Researcher: The target is the Rho-GAP domain of gacII, a Rho GTPase-activating protein from Dictyostelium discoideum. The site is a mostly helical surface with a short loop, and the binder is a nanobody.

The target sequence: TTIVKIGTPKNVVLLTKWLDANGAIKEEGVFRVNGNTTTMEQIKKNFSQGKDDLTKYTSADIHSMAGCLKFILRELPEPIFTWDFYPIFIKIQCLQDESRKLFFLKMLIHGLPYTSRTLVFQLFGFLSKFSVHQDQNKMTPKNLATVFAPNVLRPKKEEDNFQLMNNQDSIGVIETLIEEFQYIS

The starting nanobody: QVQLVESGGGLVQPGGSLRLSCAASGSIFSRRPHGWYRQAPGKQRELVAHITLTGVPYYADSVKGRFTISRDNAKNTVYLQMNSLKPEDTAVYYCNEGRLGSSRGGGGGGGGYESWGQGTQVTVSS

Co-folded model of the target and the binder:
């Protein structure tokens, strides 16, 4: 039996498409509510065996798929925003001029390597739709940013793990990308 | 320091219209995202409408199709056009000016970096 890495761009795209098709946008607490551990482990195991058919899962599995998406993003060989760009994103977030901050964020996103840039547009286009439906799903841009930032925008050094979980600047970057996605893309 | 002054509230019959204005003293601050919130007696303040820095609007489900948020950058003013008003729209309406990615200090646009007006009363009654 061949075991493959599950942190791949393909699997990120598969999970976002499944969530779109199965009503996640209207699911209360999606990405915050924990999924079923058994189901999540089965999904991860199937991906590790190259089995990517998600057709047997239904809307009852939304929280499990949402949890898998966060896990897959963290398991990418490099975070989608890359190791090298992390400190640059943080410096931009600290700027006082809001228009300049937004412009530099856009330029930095468009300067990402092709695969990273493509995933960022796909993921944040997906997430921005959730914020439009926050009356139903109860997930504001800040709520989404809080749960996604540690999985996608993090430093390379190990001593920063504790600060990464509480890094308000990383959360601010992600929140901005969700709120201003039309401008960024 | 940003100062926000709401106006345009008042008493109106059901089905009527009002236009709220929020004047911002923004000559020393960048253009920022803005929102309108409302608070009825005994209830928590709720988001009614929001407009991003780049002009993309959001509306609560309860007001979609009836309310329109807009902004005039030349006048540093944010508007809320309220049509087809209902008694349940009765509340004090507050204007808010936020910052991009203001996650510091908790939810709702990062409390310590946002500015609020004093509010304007809207009463929908026959």
């Amino acid at each position: 039996t061949t075991i493959v890495k599950i942190g791949t761009p393909k699997n990120v795209v598969l999970l976002t498409k499944w969530l779109d098709a199965n009503g996640a946008i209207k699911e209360e607490g999606v990405f915050r509510v924990n999924g079923n551990t058994t189901t999540m482990e089965q999904i991860k195991k199937n991906f590790s065996q190259g089995k990517d058919d998600l057709t047997k899962y239904t809307s009852a599995d939304i929280h499990s798929m949402a949890g898998c998406l966060k896990f897959i993003l963290r398991e990418l060989p490099e975070p989608i925003f890359t190791w090298d760009f992390y400190p640059i994103f943080i410096k931009i977030q600290c700027l006082q001029d809001e228009s300049r901050k937004l412009f530099f964020l856009k330029m930095l996103i468009h300067g990402l390597p092709y695969t990273s840039r493509t995933l960022v547009f796909q993921l944040f286009g997906f997430l921005s739709k959730f914020s439009v439906h926050q009356d139903q799903n109860k997930m504001t841009p800040k709520n989404l940013a809080t749960v996604f930032a540690p999985n996608v925008l993090r430093p390379k050094k190990e001593e920063d793990n504790f600060q990464l979980m509480n890094n308000q600047d990383s959360i601010g970057v992600i929140e901005t990308l969700i709120e201003e996605f039309q401008y960024i893309s | 320091q940003v100062q926000l002054v709401e106006s345009g509230g008042g008493l109106v019959q059901p089905g009527g219209s009002l236009r709220l204005s929020c004047a911002a003293s923004g000559s020393i601050f960048s253009r920022r995202p803005h929102g309108w919130y409302r608070q009825a007696p005994g209830k928590q303040r709720e988001l009614v409408a929001h407009i991003t820095l780049t002009g993309v609007p959001y509306y609560a489900d309860s007001v979609k199709g009836r309310f329109t948020i807009s902004r005039d950058n030349a006048k540093n003013t944010v508007y809320l056009q309220m049509n087809s008003l209902k008694p349940e729209d009765t509340a004090v309406y507050y204007c808010n000016e936020g910052r991009l990615g203001s996650s510091r200090g908790g939810g709702g646009g990062g409390g310590g970096y946002e500015s609020w007006g004093q509010g304007t009363q809207v009463t929908v009654s026959s």

Modeller: All structures and outcomes here are computed predictions, untested by experiment. Numbering is sequential along each chain, with no antibody scheme. Substitutions are always in the binder, and each candidate is compared with the parent sequence, the best so far.

Researcher: Arg31 in CDR1 grazes target Glu98, and Ser102 in CDR3 grazes target Glu175. Do Arg31 to Gln and Ser102 to Gly loosen the hold?

Modeller: No, the predicted hold becomes firmer, and both enter the parent sequence. Gln31 hydrogen-bonds to target Asp97 and rests on Ser99, while the Gly102 backbone bonds to Glu175. These gains may outweigh a lost bond from binder Gly101 to target Gln93, though neither substitution can be credited alone.

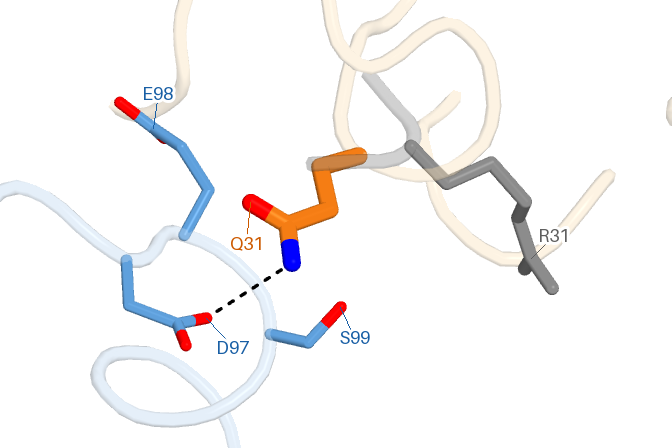
Arg31 to Gln beside target Asp97, Glu98 and Ser99, with the old side chain gray, the new orange and target residues blue. Each close-up shows one of several predicted models, with close polar atoms joined by dashes; the text goes by what most predictions agree on, which may be fewer bonds.

Researcher: In CDR3, the Gly101 backbone bonds to target Thr176, while Arg104 bonds to target Gln134 and touches Pro141. Gly101 to Ser with Arg104 to Leu: good idea or bad?

Modeller: Bad; predicted binding drops sharply, and no reliable pose emerges. Serine may restrict a backbone shape that glycine allows, and leucine cannot make arginine's side-chain bond.

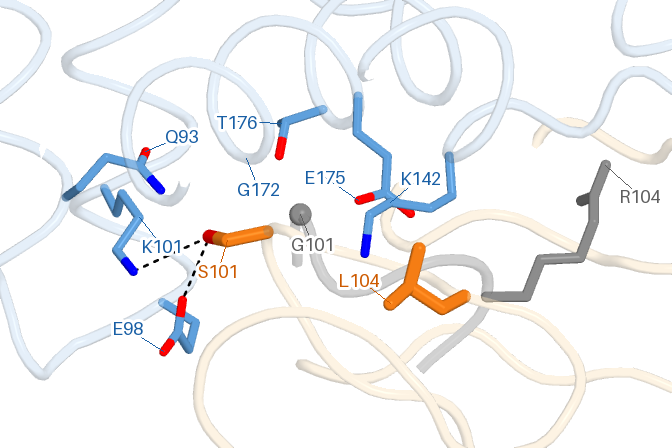
Gly101 to Ser and Arg104 to Leu, with target residues including Lys142, Glu175 and Thr176.

Researcher: Thr52 in CDR2 skims target Glu179 and Glu180. Does Thr52 to Val, with Gly101 to His at the Thr176 contact, bind more tightly?

Modeller: No, far less tightly in the prediction, with the placement uncertain. Replacing Gly101 is again suspect, but so is losing a hydroxyl near acidic groups.

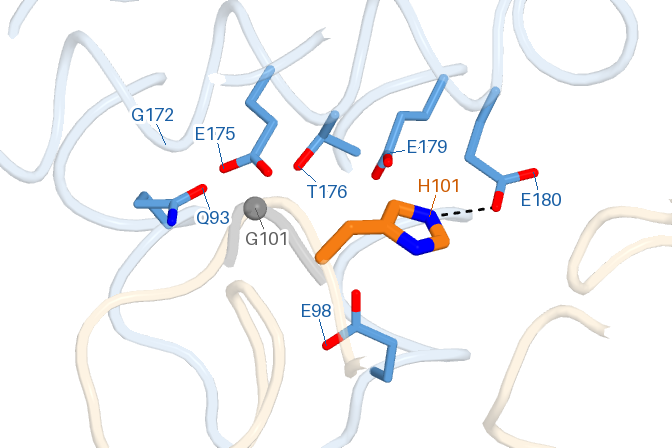
Gly101 to His, with target residues including Gln93, Glu175 and Thr176.

Researcher: The backbones of Leu53, in CDR2, and Gly102 bond to target Glu180 and Glu175 respectively. True or false: Leu53 to Val with Gly102 to Ser favors binding.

Modeller: False; it is predicted to disfavor binding strongly, leaving no dependable pose. The starting design docks with Ser102, so I suspect the shorter, branched valine.

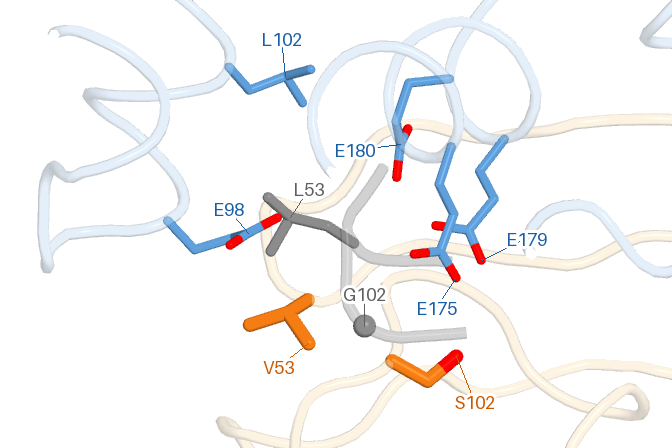
Leu53 to Val and Gly102 to Ser, with target Glu98, Leu102, Glu175, Glu179 and Glu180.

Researcher: Leu100 in CDR3 nestles among target Glu98, Lys101, Leu102, Thr176 and Glu180, its backbone bonded to Glu98. Does Leu100 to Arg, with Arg104 to Phe at the Gln134 contact, weaken the hold?

Modeller: Yes, the modelled hold is much reduced, with no convincing pose. Despite the nearby acids, this niche probably suits a nonpolar side chain, although Phe104 may contribute.

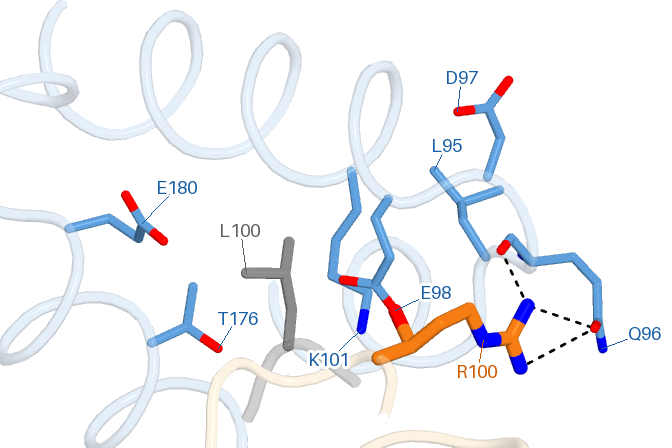
Leu100 to Arg, with target residues including Glu98, Lys101, Thr176 and Glu180.

Researcher: Arg99 in CDR3 packs against target Glu98 and forms a salt bridge with it. Arg99 to Phe, plus Thr52 to Ile at that light Glu179 and Glu180 contact: good or bad?

Modeller: Bad; expected binding falls steeply, and the pose is unresolved. Both put hydrophobic groups beside carboxylates, and losing the salt bridge plausibly hurts.

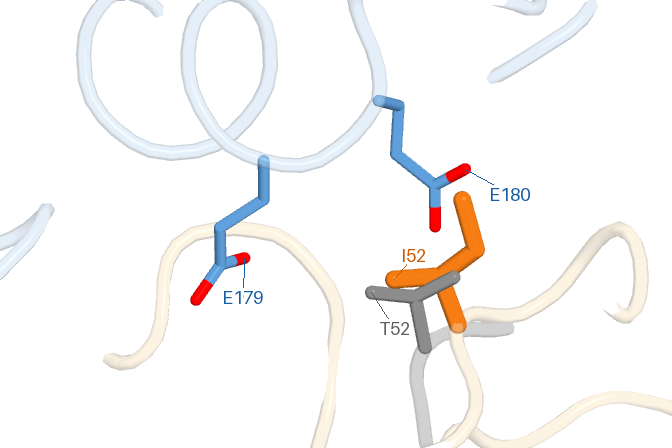
Thr52 to Ile beside target Glu179 and Glu180.

Researcher: Arg32 in CDR1 only brushes target Glu98. Does Arg32 to Ser, with Gly101 to Ala at the Thr176 contact, bind more tightly?

Modeller: No, much less tightly by prediction, without a trustworthy pose. Even a methyl group at 101 may disturb the loop, though removing positive charge could also matter.

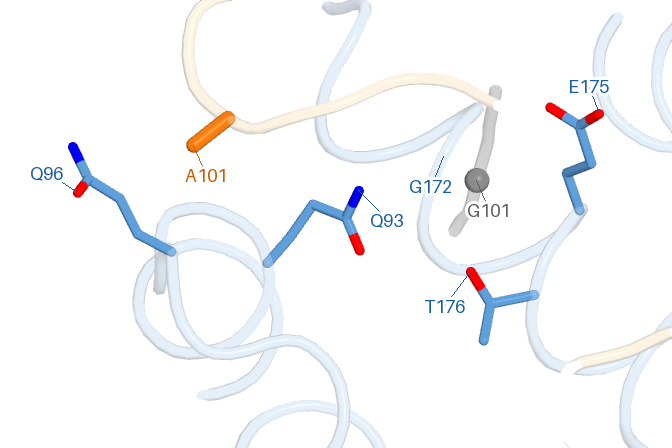
Gly101 to Ala overlaid on the parent pose, with target residues including Gly172, Glu175 and Thr176.

Researcher: Tyr58 in CDR2 lies against target Val132 and Gln134 and bonds to Asp135; Gly108 in CDR3 has no lasting contact. True or false: Tyr58 to Leu with Gly108 to Asn favors binding.

Modeller: False; predicted binding is weaker. Leu58 keeps only Val132, Asn108 finds no steady partner, and the binder shifts, losing Gln31's bond to target Asp97. Tyrosine's reach and hydroxyl are probably missed.

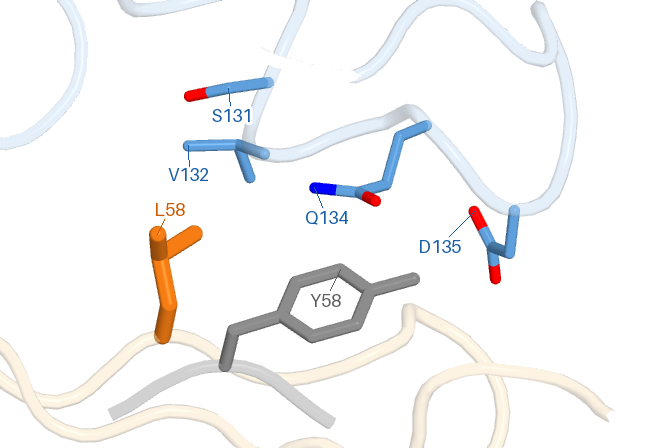
Tyr58 to Leu beside target Ser131, Val132, Gln134 and Asp135.

Researcher: Ser103 in CDR3 touches target Lys142, and its backbone bonds to Glu175. Does Ser103 to Tyr, with Leu100 to Arg in the niche by target Leu102, reduce the hold?

Modeller: Yes, greatly in the prediction, and no clear pose forms. Arg100 has now fared badly with different partners, which points toward it without clearing Tyr103.

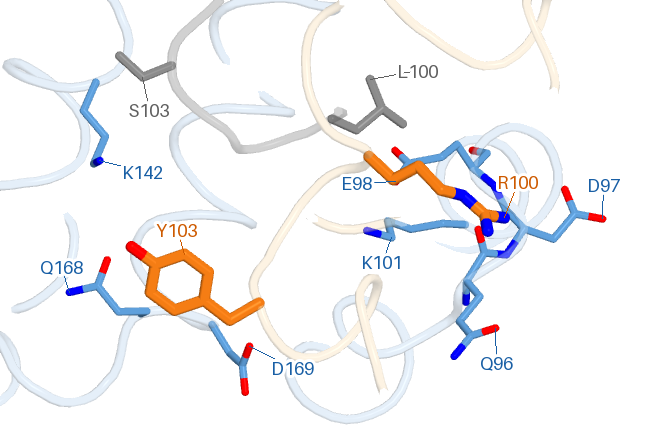
Leu100 to Arg and Ser103 to Tyr overlaid on the parent pose, with target residues including Glu98, Lys101 and Lys142.

Researcher: Arg32 to Gly and Arg99 to Trp replace a faint contact and a salt bridge with target Glu98. Good idea or bad?

Modeller: Bad; computed binding drops heavily, with no settled pose. Removing positive charges probably costs attraction to this acidic surface.

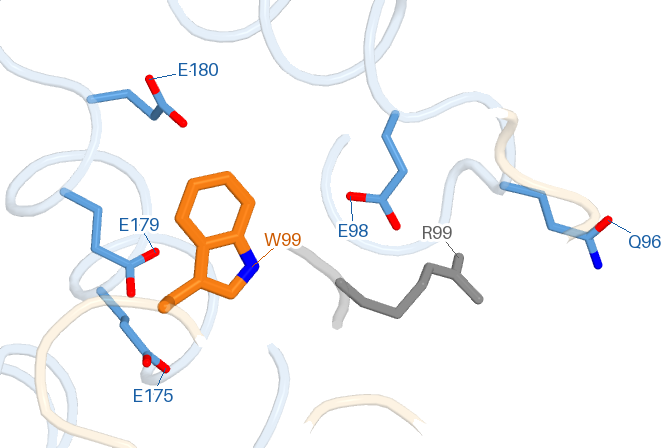
Arg99 to Trp overlaid on the parent pose, with target residues including Gln96 and Glu98.

Researcher: Thr54 in CDR2 bonds to target Glu180 and packs against it and Tyr183. Does Thr54 to Tyr, with Leu100 to Ile in the niche by target Leu102, bind more tightly?

Modeller: No, the prediction is far weaker and the placement unreliable. Tyrosine may be too long for threonine's bond, or isoleucine's branching may fit poorly.

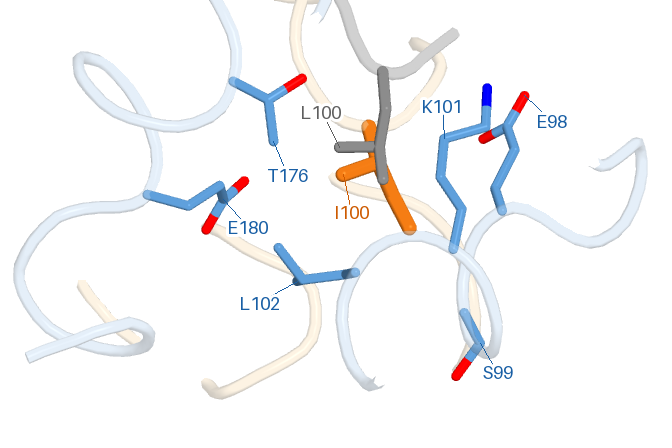
Leu100 to Ile, with target residues including Glu98, Lys101, Leu102 and Thr176.

Researcher: True or false: Tyr58 to Leu, at the target's Val132, Gln134 and Asp135, favors binding when paired with Gly102 to Ser at the Glu175 contact.

Modeller: False; it disfavors predicted binding. Ser102 keeps the backbone bond and adds a side-chain bond to Glu175, and framework Leu47 reaches target Gln134. But the pose moves, Arg104 leaves target Pro141, and Leu58 again retains only Val132, further implicating the missing tyrosine.

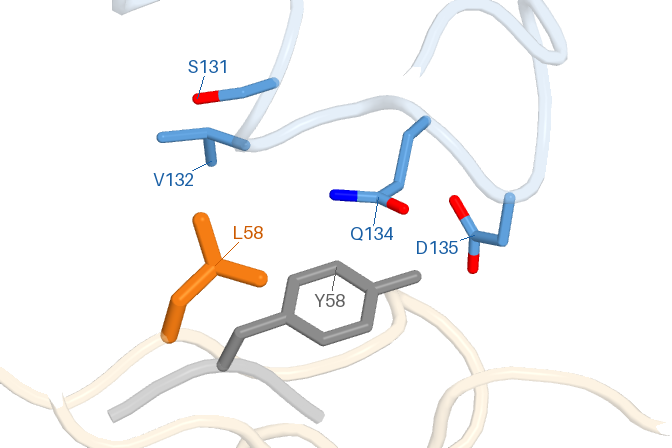
Tyr58 to Leu with target Ser131, Val132, Gln134 and Asp135.

Researcher: Do Arg99 to Asn, at the salt bridge to target Glu98, and Gly102 to Lys, at the backbone bond to target Glu175, loosen the hold?

Modeller: Yes, severely in the model, which offers no credible pose. Asparagine is short and neutral, and lysine at 102 apparently cannot compensate, or may itself interfere.

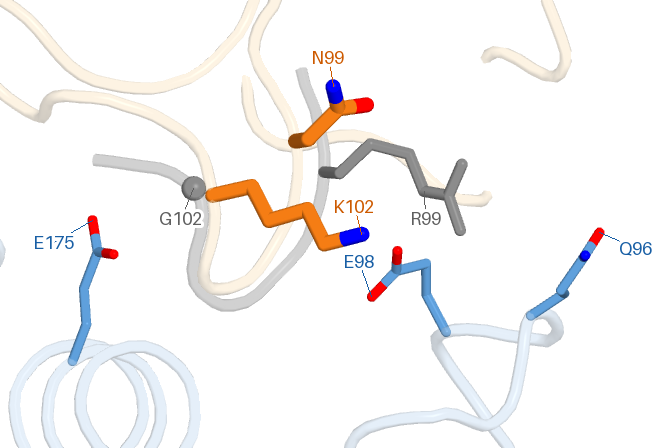
Arg99 to Asn and Gly102 to Lys, with target Gln96, Glu98 and Glu175.

Researcher: Pro33 in CDR1 has no steady contact, while Ser103 meets target Lys142 and Glu175. Pro33 to Lys with Ser103 to Gln: good or bad?

Modeller: Good; predicted affinity rises greatly, and this becomes the parent sequence. Lys33 forms salt bridges with target Glu175 and Glu179, while Gln103 has no steady partner. The pose shifts: Arg99 bonds to the target's Gln96 backbone, and Arg104 leaves Pro141. Charge pairing is the likeliest explanation, though Lys33 never appears alone.

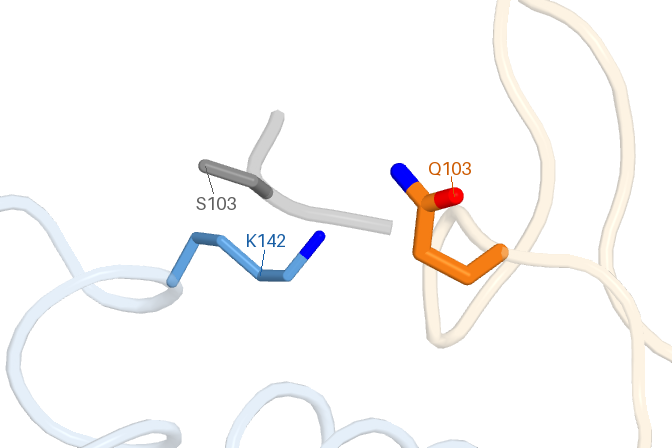
Ser103 to Gln near target Lys142, with the earlier binder overlaid on the candidate's pose.

Researcher: Thr54 still meets target Glu180 and Tyr183, while Arg104 now only skims target Met165, Gln168 and Asp169. Does Thr54 to Val with Arg104 to Leu bind more tightly?

Modeller: No, less tightly as modelled. Val54 keeps Tyr183 but loses Glu180, and Leu104 grazes Gln168. Binder Thr52 picks up a bond to Glu180, among other gains, but these apparently fall short. Valine nearly matches threonine's shape, so I suspect the missing hydroxyl.

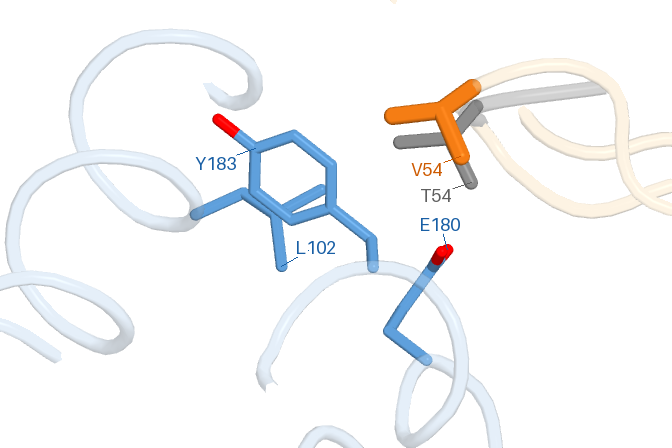
Thr54 to Val beside target Leu102, Glu180 and Tyr183.

Researcher: Tyr58 still contacts target Val132, Gln134 and Asp135, and Gly101 bonds to Thr176. True or false: Tyr58 to Gly with Gly101 to Val favors binding.

Modeller: False; predicted binding is much weaker. Gly58 has no lasting contact. Val101 finds room against target Gly172 and Glu175, with its backbone bond moving to Gln93, but binder Thr54, Arg99 and Leu100 each lose some packing. A side chain at 101 may therefore fit only by unsettling other contacts.

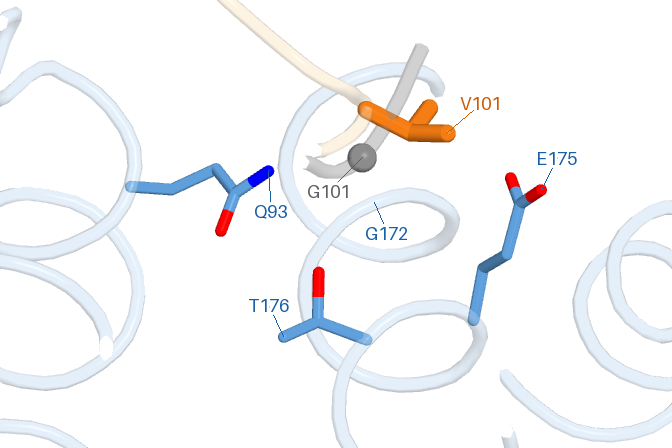
Gly101 to Val beside target Gln93, Gly172, Glu175 and Thr176.

Researcher: Arg99 now bonds to target Gln96 besides pairing with Glu98; Gly109 in CDR3 has no steady contact. Do Arg99 to Gln and Gly109 to Ala reduce the hold?

Modeller: Yes, the predicted hold is much reduced. Gln99 only brushes Glu98, and Ala109 gains no partner. The lost charge and reach probably explain it, although alanine could alter the loop.

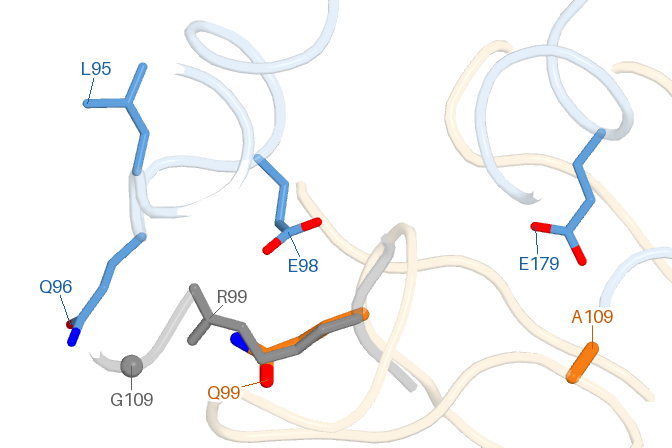
Arg99 to Gln and Gly109 to Ala, with target Leu95, Gln96, Glu98 and Glu179.

Researcher: Which design is best overall?

Modeller: The one carrying Gln31, Lys33, Gly102 and Gln103. It is predicted to bind far better than the start, with moderate confidence in its interface.

Its sequence: QVQLVESGGGLVQPGGSLRLSCAASGSIFSQRKHGWYRQAPGKQRELVAHITLTGVPYYADSVKGRFTISRDNAKNTVYLQMNSLKPEDTAVYYCNEGRLGGQRGGGGGGGGYESWGQGTQVTVSS

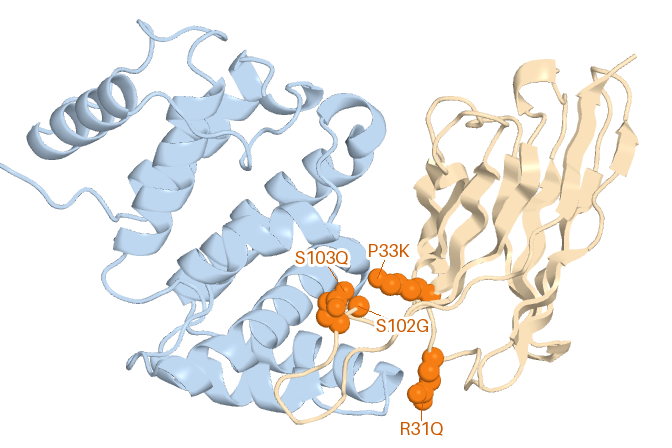
The final complex, target pale blue and binder pale orange, with side chains that differ from the start as orange spheres.

Researcher: What does this target want from a binder?

Modeller: The predictions favor positive charges that reach its acids: Lys33 at target Glu175 and Glu179, and Arg99 at target Glu98. They favor Leu100 in the niche by target Lys101 and Leu102, with flexible Gly101 at Thr176. In CDR2, they favor Leu53 and small, polar Thr54 at target Glu180, and Tyr58, whose ring and hydroxyl span target Val132 to Asp135. Gln31 adds a polar contact with target Asp97.

Since substitutions come in pairs, each preference is an inference. Still, the predictions argue against neutralizing Arg99, replacing Leu100, adding a side chain at 101, or stripping Thr54 and Tyr58 of their hydroxyls.